The site on this thioesterase domain-containing protein, from unclassified Desulfobacterales, posed a mixed chemical problem. A strand offered backbone hydrogen bonds, while aromatic and acidic side chains lay close together, so a binder had to cover greasy surface without leaving polar groups unpartnered. Every structure described here was generated by a model, and the effects on binding were predicted from those interfaces, not measured.

Target sequence, possibly a single domain of the protein: MDGFKTRRVIRLKETDGAGVIFFVNYFAFAHETYELFMEEIGYSLGRIIQQESFLLPIVHAESDYHRMLKLEDSITIVLNVSRIGRTSFTVVYDYFLEDEELAATVKTVHVCVDKTTLKKRPIPEELRQALEEYEKA

Starting minibinder, 63 residues: GDQRLVIDFLPDGRVRVQVNDDEPLEMTLDEMLAAAEIAYRTNRTGENLLIFVEAMKEVVASQ

In silico complex, binder last:
């Protein structure tokens, strides 16, 4: 089945004075989707911060913008995991308009680090297996 | 048409930012965020990535 999905409508606060989305908000929407996804798979960000021995900082972000999003556009954001390495994974967020046109794509690379030393470490096996359920070739 | 933004978060706490095919710029995270705020406050036409590039150049030049 397709990836993890969220839906939203572009609001005035997320636009510039012309009603066009301000680019920073693509990353804000991606991050909100990521938080919900991580909660769904049992690794809410609150749990990671408070209880786990690792963190998953972002080391790389990129975005491609194909169609300008505007005030009151309705979008579906589809989250997939595109690559799972030993210590890192990539999350891909596709932003679809109601007519299923792809308006934008955001990608983030997350690295698993030890919470105390901040050195890279392997992704915990249970987390890896959960991420694999959303891996798209 | 199409626009592209790439951000690398470097180990020393700096960022490397590239818009489209422009030369990448290195700056602190705070400098990048200041440039984004400038672009937000001054954008009147919806070309906020273009204004962001110009703001980053100005912030880096003031170092």

The binder's first strand paired with the target's strand from Val59 to Tyr65. Its two helices and the loop between them faced the target's Asp16, Phe22 and Phe23. Each candidate carried one or more swaps and was compared with the template, meaning the best design up to that point.

## Candidate 1: positions 2, 5 and 40

Three binder swaps were combined: Asp2 to His, Leu5 to Ala and Tyr40 to Trp. Asp2, in the opening loop, had rested against target His66. Leu5, on the first strand, had contacted target Phe23 and Phe27, and Tyr40, on the first helix, had met target Phe22.

The candidate ranked worse than the starting design. His2 gained a hydrogen bond to target Asp64 and Trp40 reached target Thr15, but Ala5 lost both aromatic contacts. That lost packing was the likeliest cause, although this candidate could not separate the swaps.

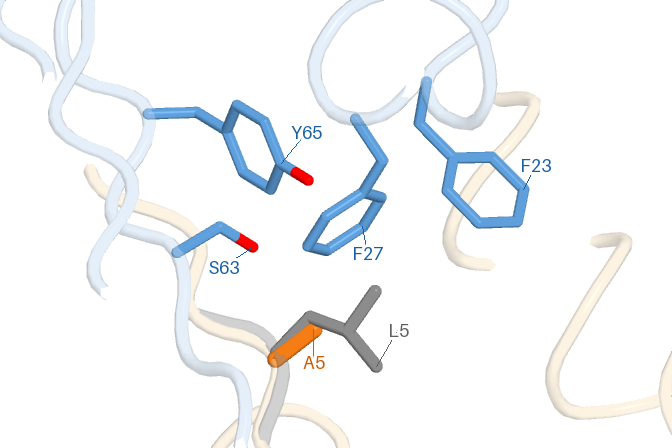
Leu5 to Ala beside target Phe23, Phe27, Ser63 and Tyr65, with the old side chain gray, the new one orange and target residues blue. Dashes in these pictures mark polar contacts in a single prediction; some don't hold up in repeat predictions, and the text doesn't count them.

## Candidate 2: position 21

The swap of Asp21 to Glu altered a binder loop residue with no consistent target contact. The ranking was essentially unchanged, and the template was kept. Glu21 found no partner either, as might be expected when the same charge is retained away from the interface.

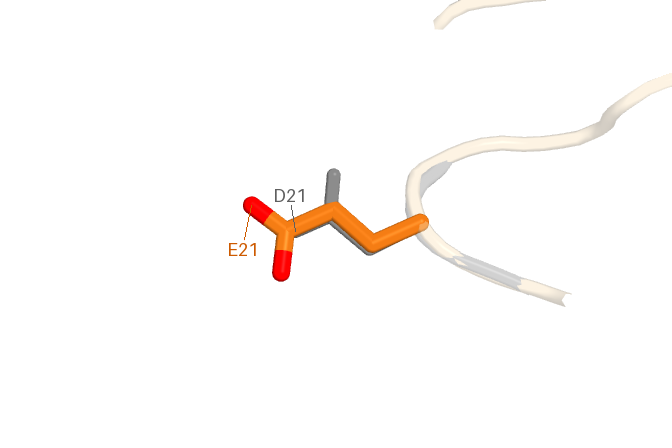
Asp21 to Glu, with no target residue near enough to be drawn.

## Candidate 3: position 2

Asp2 to His was tested alone, at the binder position next to target His66. It ranked about level with the template and was not adopted. His2 kept that contact and also touched and hydrogen-bonded to target Asp64. The new bond apparently added little, perhaps because water competes well for such polar groups.

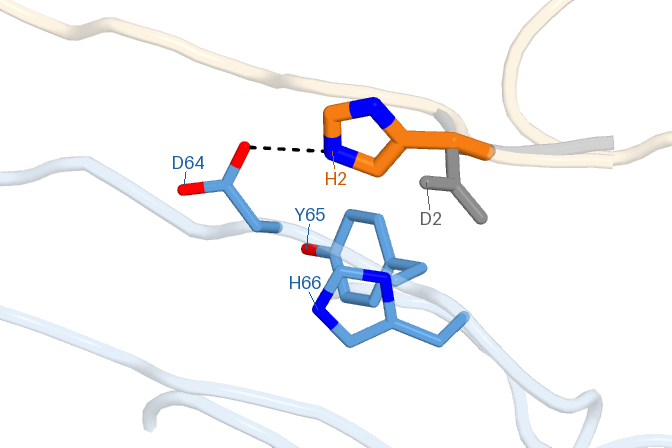
Asp2 to His near target Asp64, Tyr65 and His66.

## Candidate 4: position 5

Leu5 to Ala, also made alone, shortened the binder side chain that lay against target Phe23 and Phe27. This candidate ranked far worse. The backbone hydrogen bond to target Ser63 survived, and binder Arg4 gained packing against target Glu62, but alanine reached neither ring. Strand pairing apparently could not replace that hydrophobic contact. The milder decline of candidate 1 suggested that its other swaps had partly offset the loss.

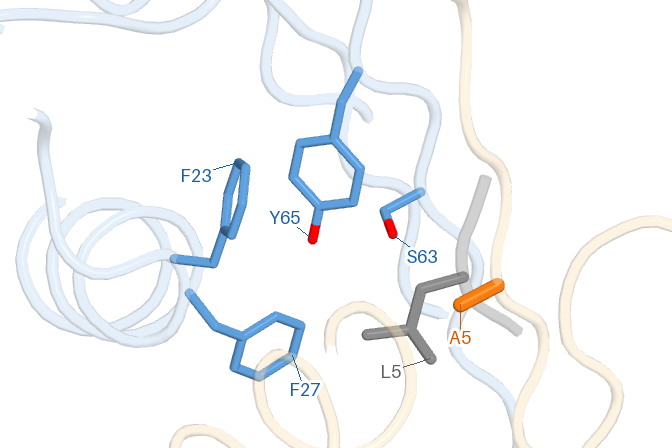
Leu5 to Ala with target Phe23, Phe27, Ser63 and Tyr65.

## Candidate 5: positions 9, 49 and 52

The binder received Phe9 to Ser, Leu49 to Met and Phe52 to Met. Phe9, on the first strand, had covered target Ile58 and Val59. On the second helix, Leu49 had touched target Phe23 and Tyr65, and Phe52 had also met Phe23.

Together the swaps ranked worse. Both methionines retained their predecessors' partners, whereas Ser9 held target Val59 but lost Ile58. Binder Ala39 also parted from target Phe22. Reduced hydrophobic coverage plausibly contributed, though no single swap could be blamed.

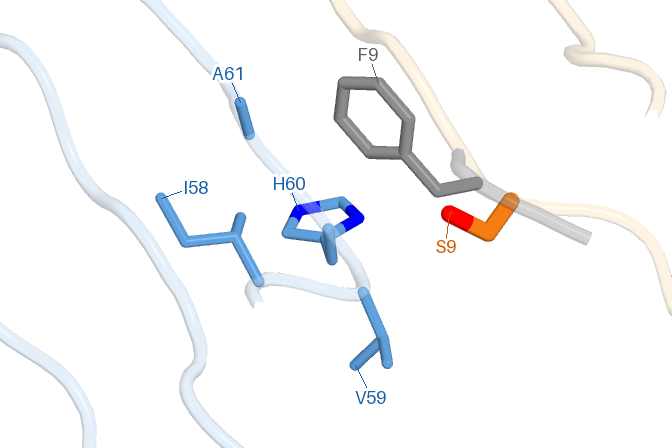
Phe9 to Ser alongside target Ile58, Val59, His60 and Ala61.

## Candidate 6: position 49

Leu49 to Arg placed a charge where the binder met target Phe23 and Tyr65. The result ranked worse than the template. Arg49 still touched both rings, but binder Asn48 lost its hydrogen bond to the backbone of target Phe23, and binder Ala39 lost target Phe22. Accommodating the long, charged side chain may have shifted the helices.

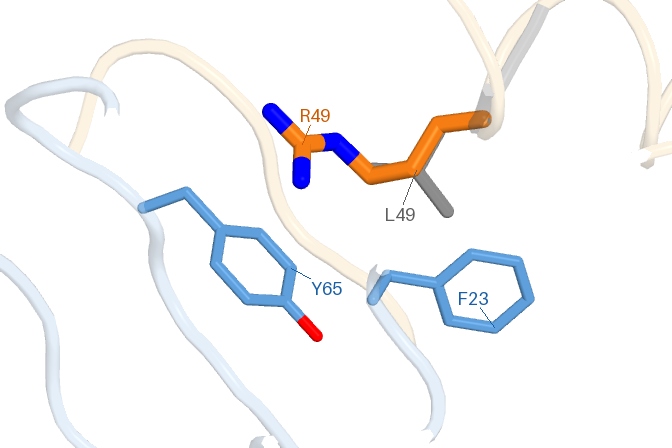
Leu49 to Arg next to target Phe23 and Tyr65.

## Candidate 7: position 5

With Leu5 to Thr, a smaller, partly polar residue replaced the binder's contact with target Phe23 and Phe27. A far worse ranking followed. The complex could not be modelled reliably, so no new contacts could be assigned. Threonine generally suits strands, but it was probably too short and polar to do leucine's job.

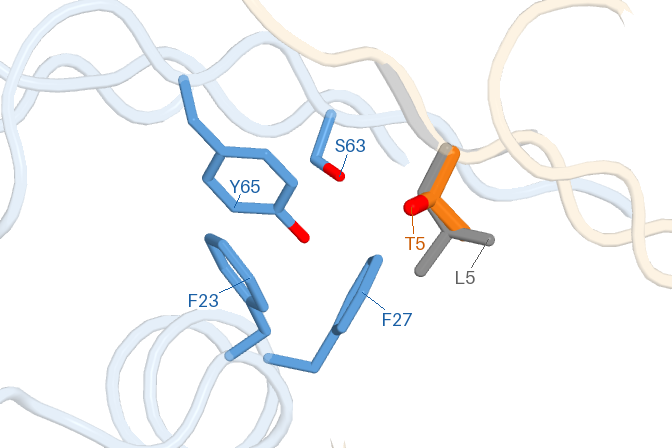
Leu5 to Thr among target Phe23, Phe27, Ser63 and Tyr65.

## Candidate 8: positions 2, 36 and 52

This candidate joined Asp2 to Arg, Ala36 to Lys and Phe52 to Trp. In the template, Asp2 touched target His66 and Phe52 touched target Phe23, while Ala36, on the first helix, only grazed target Phe22, Phe23 and Val24.

It ranked far worse. Arg2 formed a salt bridge with target Asp64, Lys36 contacted target Val24 and Trp52 stayed against target Phe23, so the contacts did not explain the decline. A lysine charge beside nonpolar residues and crowding by tryptophan were both possible causes.

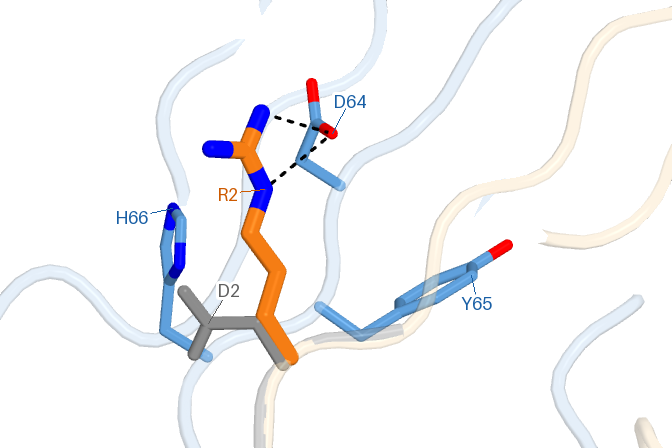
Asp2 to Arg near target Asp64, Tyr65 and His66.

## Candidate 9: position 4

Arg4 to Lys changed the binder strand residue that formed salt bridges with target Glu62 and Asp64. The two designs ranked about the same, and arginine stayed. Lys4 preserved the bridges while giving up close packing against Asp64, which suggested that the exact shape of this positive side chain mattered little.

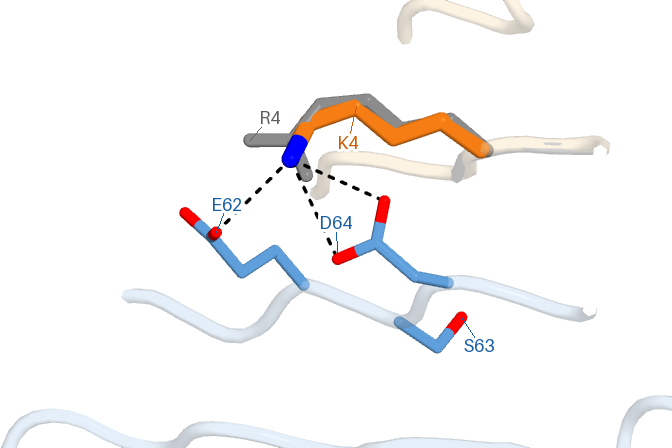
Arg4 to Lys opposite target Glu62, Ser63 and Asp64.

## Candidate 10: positions 9, 39 and 52

Phe9 to Leu, Ala39 to Arg and Phe52 to Leu were made together. Binder Phe9 had lain against target Ile58 and Val59, Ala39 against target Phe22, and Phe52 against target Phe23.

The combination ranked far worse and yielded no trustworthy arrangement of the two chains. Arginine may not have fitted in alanine's place on the first helix, or the leucines may have filled less space than the rings, but these effects were not isolated.

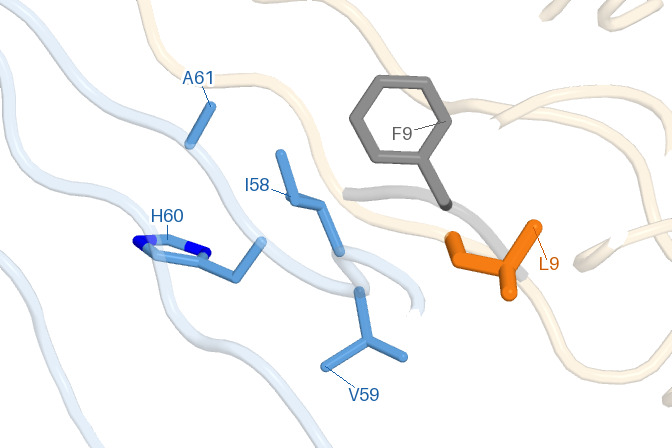
Phe9 to Leu alongside target Ile58, Val59, His60 and Ala61.

## Candidate 11: position 5

Leu5 to Asn put a polar amide of roughly leucine's size at the binder position facing target Phe23 and Phe27. Relative to the template, it ranked far worse. Asn5 kept only the backbone hydrogen bond to target Ser63. Taken with alanine and threonine, this pointed to a need for both reach and nonpolar character.

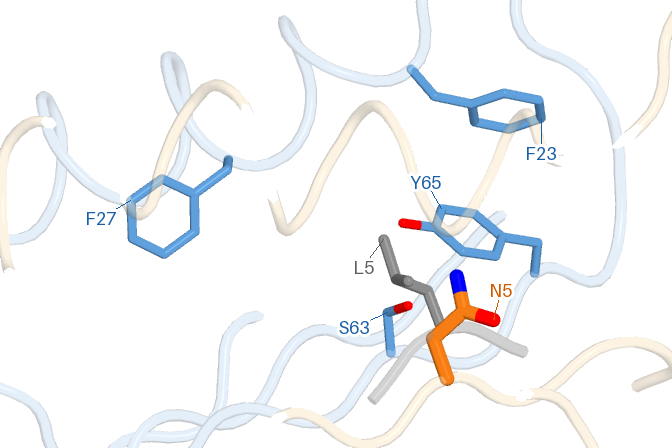
Leu5 to Asn with target Phe23, Phe27, Ser63 and Tyr65.

## Candidate 12: positions 5, 7 and 9

One face of the binder's first strand was altered by Leu5 to Gln, Ile7 to Phe and Phe9 to Arg. The original residues had made backbone hydrogen bonds to target Ser63, Ala61 and Val59, respectively. Leu5 had also covered target Phe23 and Phe27, and Phe9 target Ile58 and Val59.

This design ranked far worse, and its placement on the target was uncertain. Polar side chains at two hydrophobic contacts offered a likely explanation, while the effect of Phe7 remained unknown.

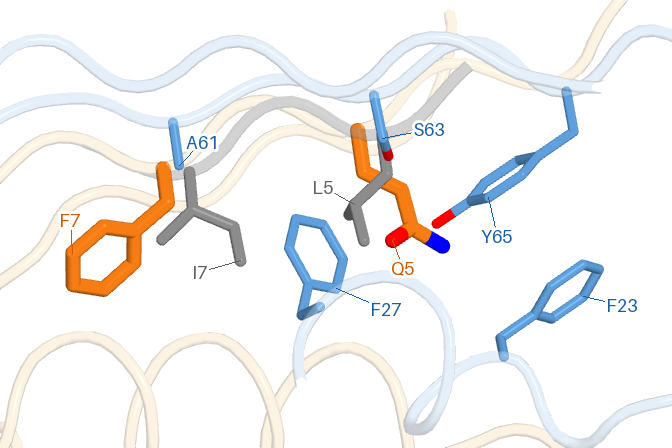
Leu5 to Gln and Ile7 to Phe near target Phe23, Phe27, Ala61, Ser63 and Tyr65.

## Candidate 13: positions 43, 48 and 52

The swaps were Asn43 to Ala, Asn48 to Asp and Phe52 to Thr. Asn43, in the loop between the binder's helices, had hydrogen-bonded to target Asp16. Asn48, on the second helix, had bonded to the backbone of target Ile21 and Phe23 and touched Phe22, while Phe52 had contacted target Phe23.

The candidate ranked worse. Ala43 lost the bond to target Asp16, and Asp48 lost the one to target Ile21, although Asp48 and Thr52 both met target Phe23. Neither alanine nor charged aspartate can donate a side-chain hydrogen bond, which may have contributed.

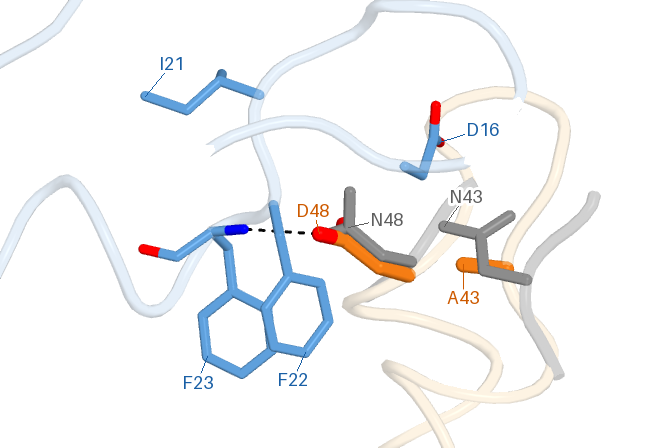
Asn48 to Asp and Asn43 to Ala beside target Asp16, Ile21, Phe22 and Phe23.

## Candidate 14: position 36

Ala36 to Ser added a hydroxyl to a binder residue at the very edge of contact with target Phe22, Phe23 and Val24. The ranking hardly moved, leaving the template in place. Ser36 made the same marginal contacts and was probably too small to change the packing.

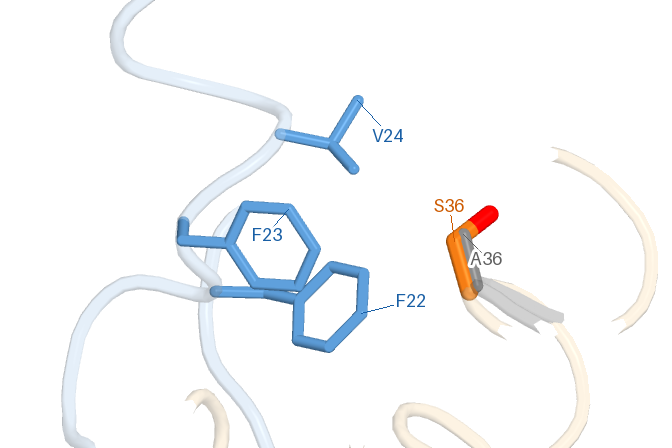
Ala36 to Ser facing target Phe22, Phe23 and Val24.

## Candidate 15: positions 5, 7 and 46

Leu5 to Met and Ile7 to Trp were combined with Gly46 to Arg in the binder's interhelical loop. Leu5 had contacted target Phe23 and Phe27, while the backbones of Ile7 and Gly46 had bonded to target Ala61 and Asp16, respectively.

The set ranked far worse, with no dependable model of the complex. Added bulk at position 7 or 46 could have obstructed the fit, so methionine at position 5 could not be judged separately.

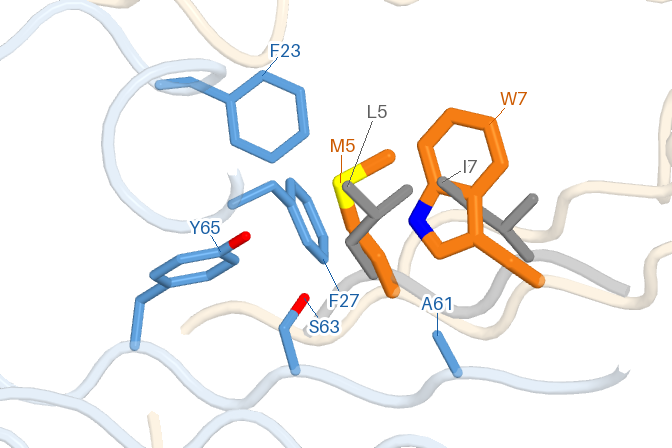
Leu5 to Met and Ile7 to Trp near target Phe23, Phe27, Ala61, Ser63 and Tyr65.

## Candidate 16: position 46

Gly46 to Pro replaced the binder loop residue whose backbone hydrogen-bonded to target Asp16. The proline version ranked worse. Pro46 merely brushed target Asp16, Val20 and Met68, and binder Asn48 lost its bond to the backbone of target Phe23. Proline lacks an amide hydrogen and restricts the chain, so it probably both removed a donor and distorted the loop.

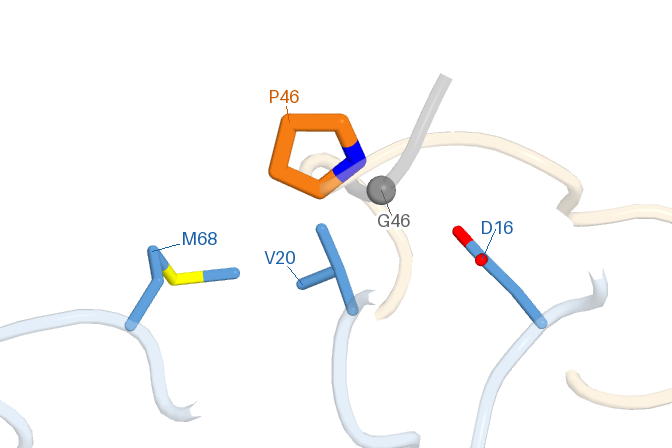
Gly46 to Pro with target Asp16, Val20 and Met68.

## Candidate 17: positions 2, 40 and 43

Asp2 to His, Tyr40 to Trp and Asn43 to Ser were introduced into the template, which was still the starting design. The old residues had contacted target His66, Phe22 and Asp16, respectively.

This candidate ranked better and became the template, carrying all three swaps forward. His2 hydrogen-bonded to target Asp64, and Trp40 bonded to the backbone of target Thr15 while remaining against Phe22. Ser43 kept a bond to target Asp16 and added a backbone bond to target Gly17, although binder Gln3 lost its packing against target Tyr65. Since His2 alone had been neutral, a closer fit to the target loop by Trp40 and Ser43 was a plausible reason, but neither was tested alone.

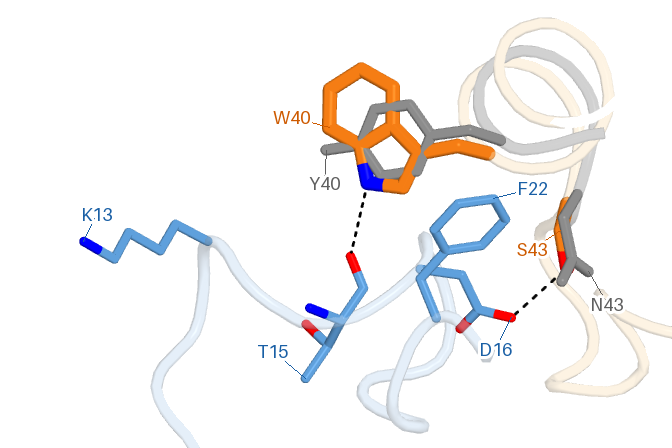
Tyr40 to Trp and Asn43 to Ser beside target Lys13, Thr15, Asp16 and Phe22.

## Candidate 18: position 36

On the new template, Ala36 to Ile enlarged the helix residue that had scarcely reached target Phe22, Phe23 and Val24. The candidate ranked better, and the swap was retained. Ile36 settled against target Phe22 and Val24, and binder Gln3 regained its packing with target Tyr65. A larger nonpolar side chain probably filled space that alanine and serine left open, without the charge that lysine had brought.

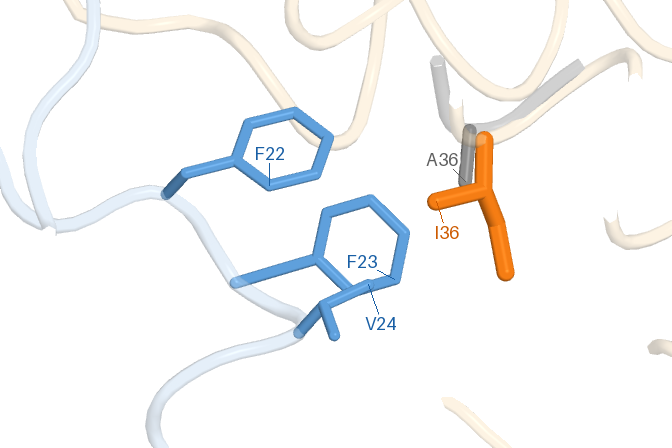
Ala36 to Ile facing target Phe22, Phe23 and Val24.

## The final design

Candidate 18 was the best design overall, carrying Asp2 to His, Ala36 to Ile, Tyr40 to Trp and Asn43 to Ser. It ranked far better than the starting design, and its interface was predicted with confidence.

Final sequence: GHQRLVIDFLPDGRVRVQVNDDEPLEMTLDEMLAAIEIAWRTSRTGENLLIFVEAMKEVVASQ

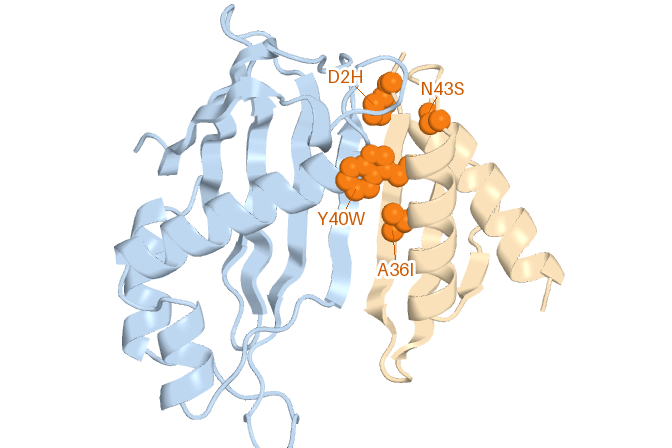
The whole final complex, with the target pale blue, the binder pale orange and side chains that differ from the start as orange spheres.

## What the predictions favored

The predictions favored a binder that paired with the target's strand and covered the neighbouring aromatic patch with nonpolar side chains. The clearest preference was for leucine at binder position 5, against target Phe23 and Phe27. Isoleucine at 36 extended the coverage to target Phe22 and Val24, and leucine was preferred to arginine at 49. Binder Ile7, Phe9, Ala39 and Phe52 appeared worth keeping, although they were changed only in combinations.

Along the target loop from Thr15 to Phe22, the favored design supplied hydrogen-bond partners through Trp40, Ser43, Asn48 and the backbone of Gly46, of which only Gly46 was probed singly. Either arginine or lysine at binder position 4 suited target Glu62 and Asp64, while the single swaps at binder positions 2 and 21 made little difference. The predictions argued against short or polar residues at position 5, proline at 46 and, with less direct evidence beyond position 49, charged side chains aimed at the hydrophobic patch.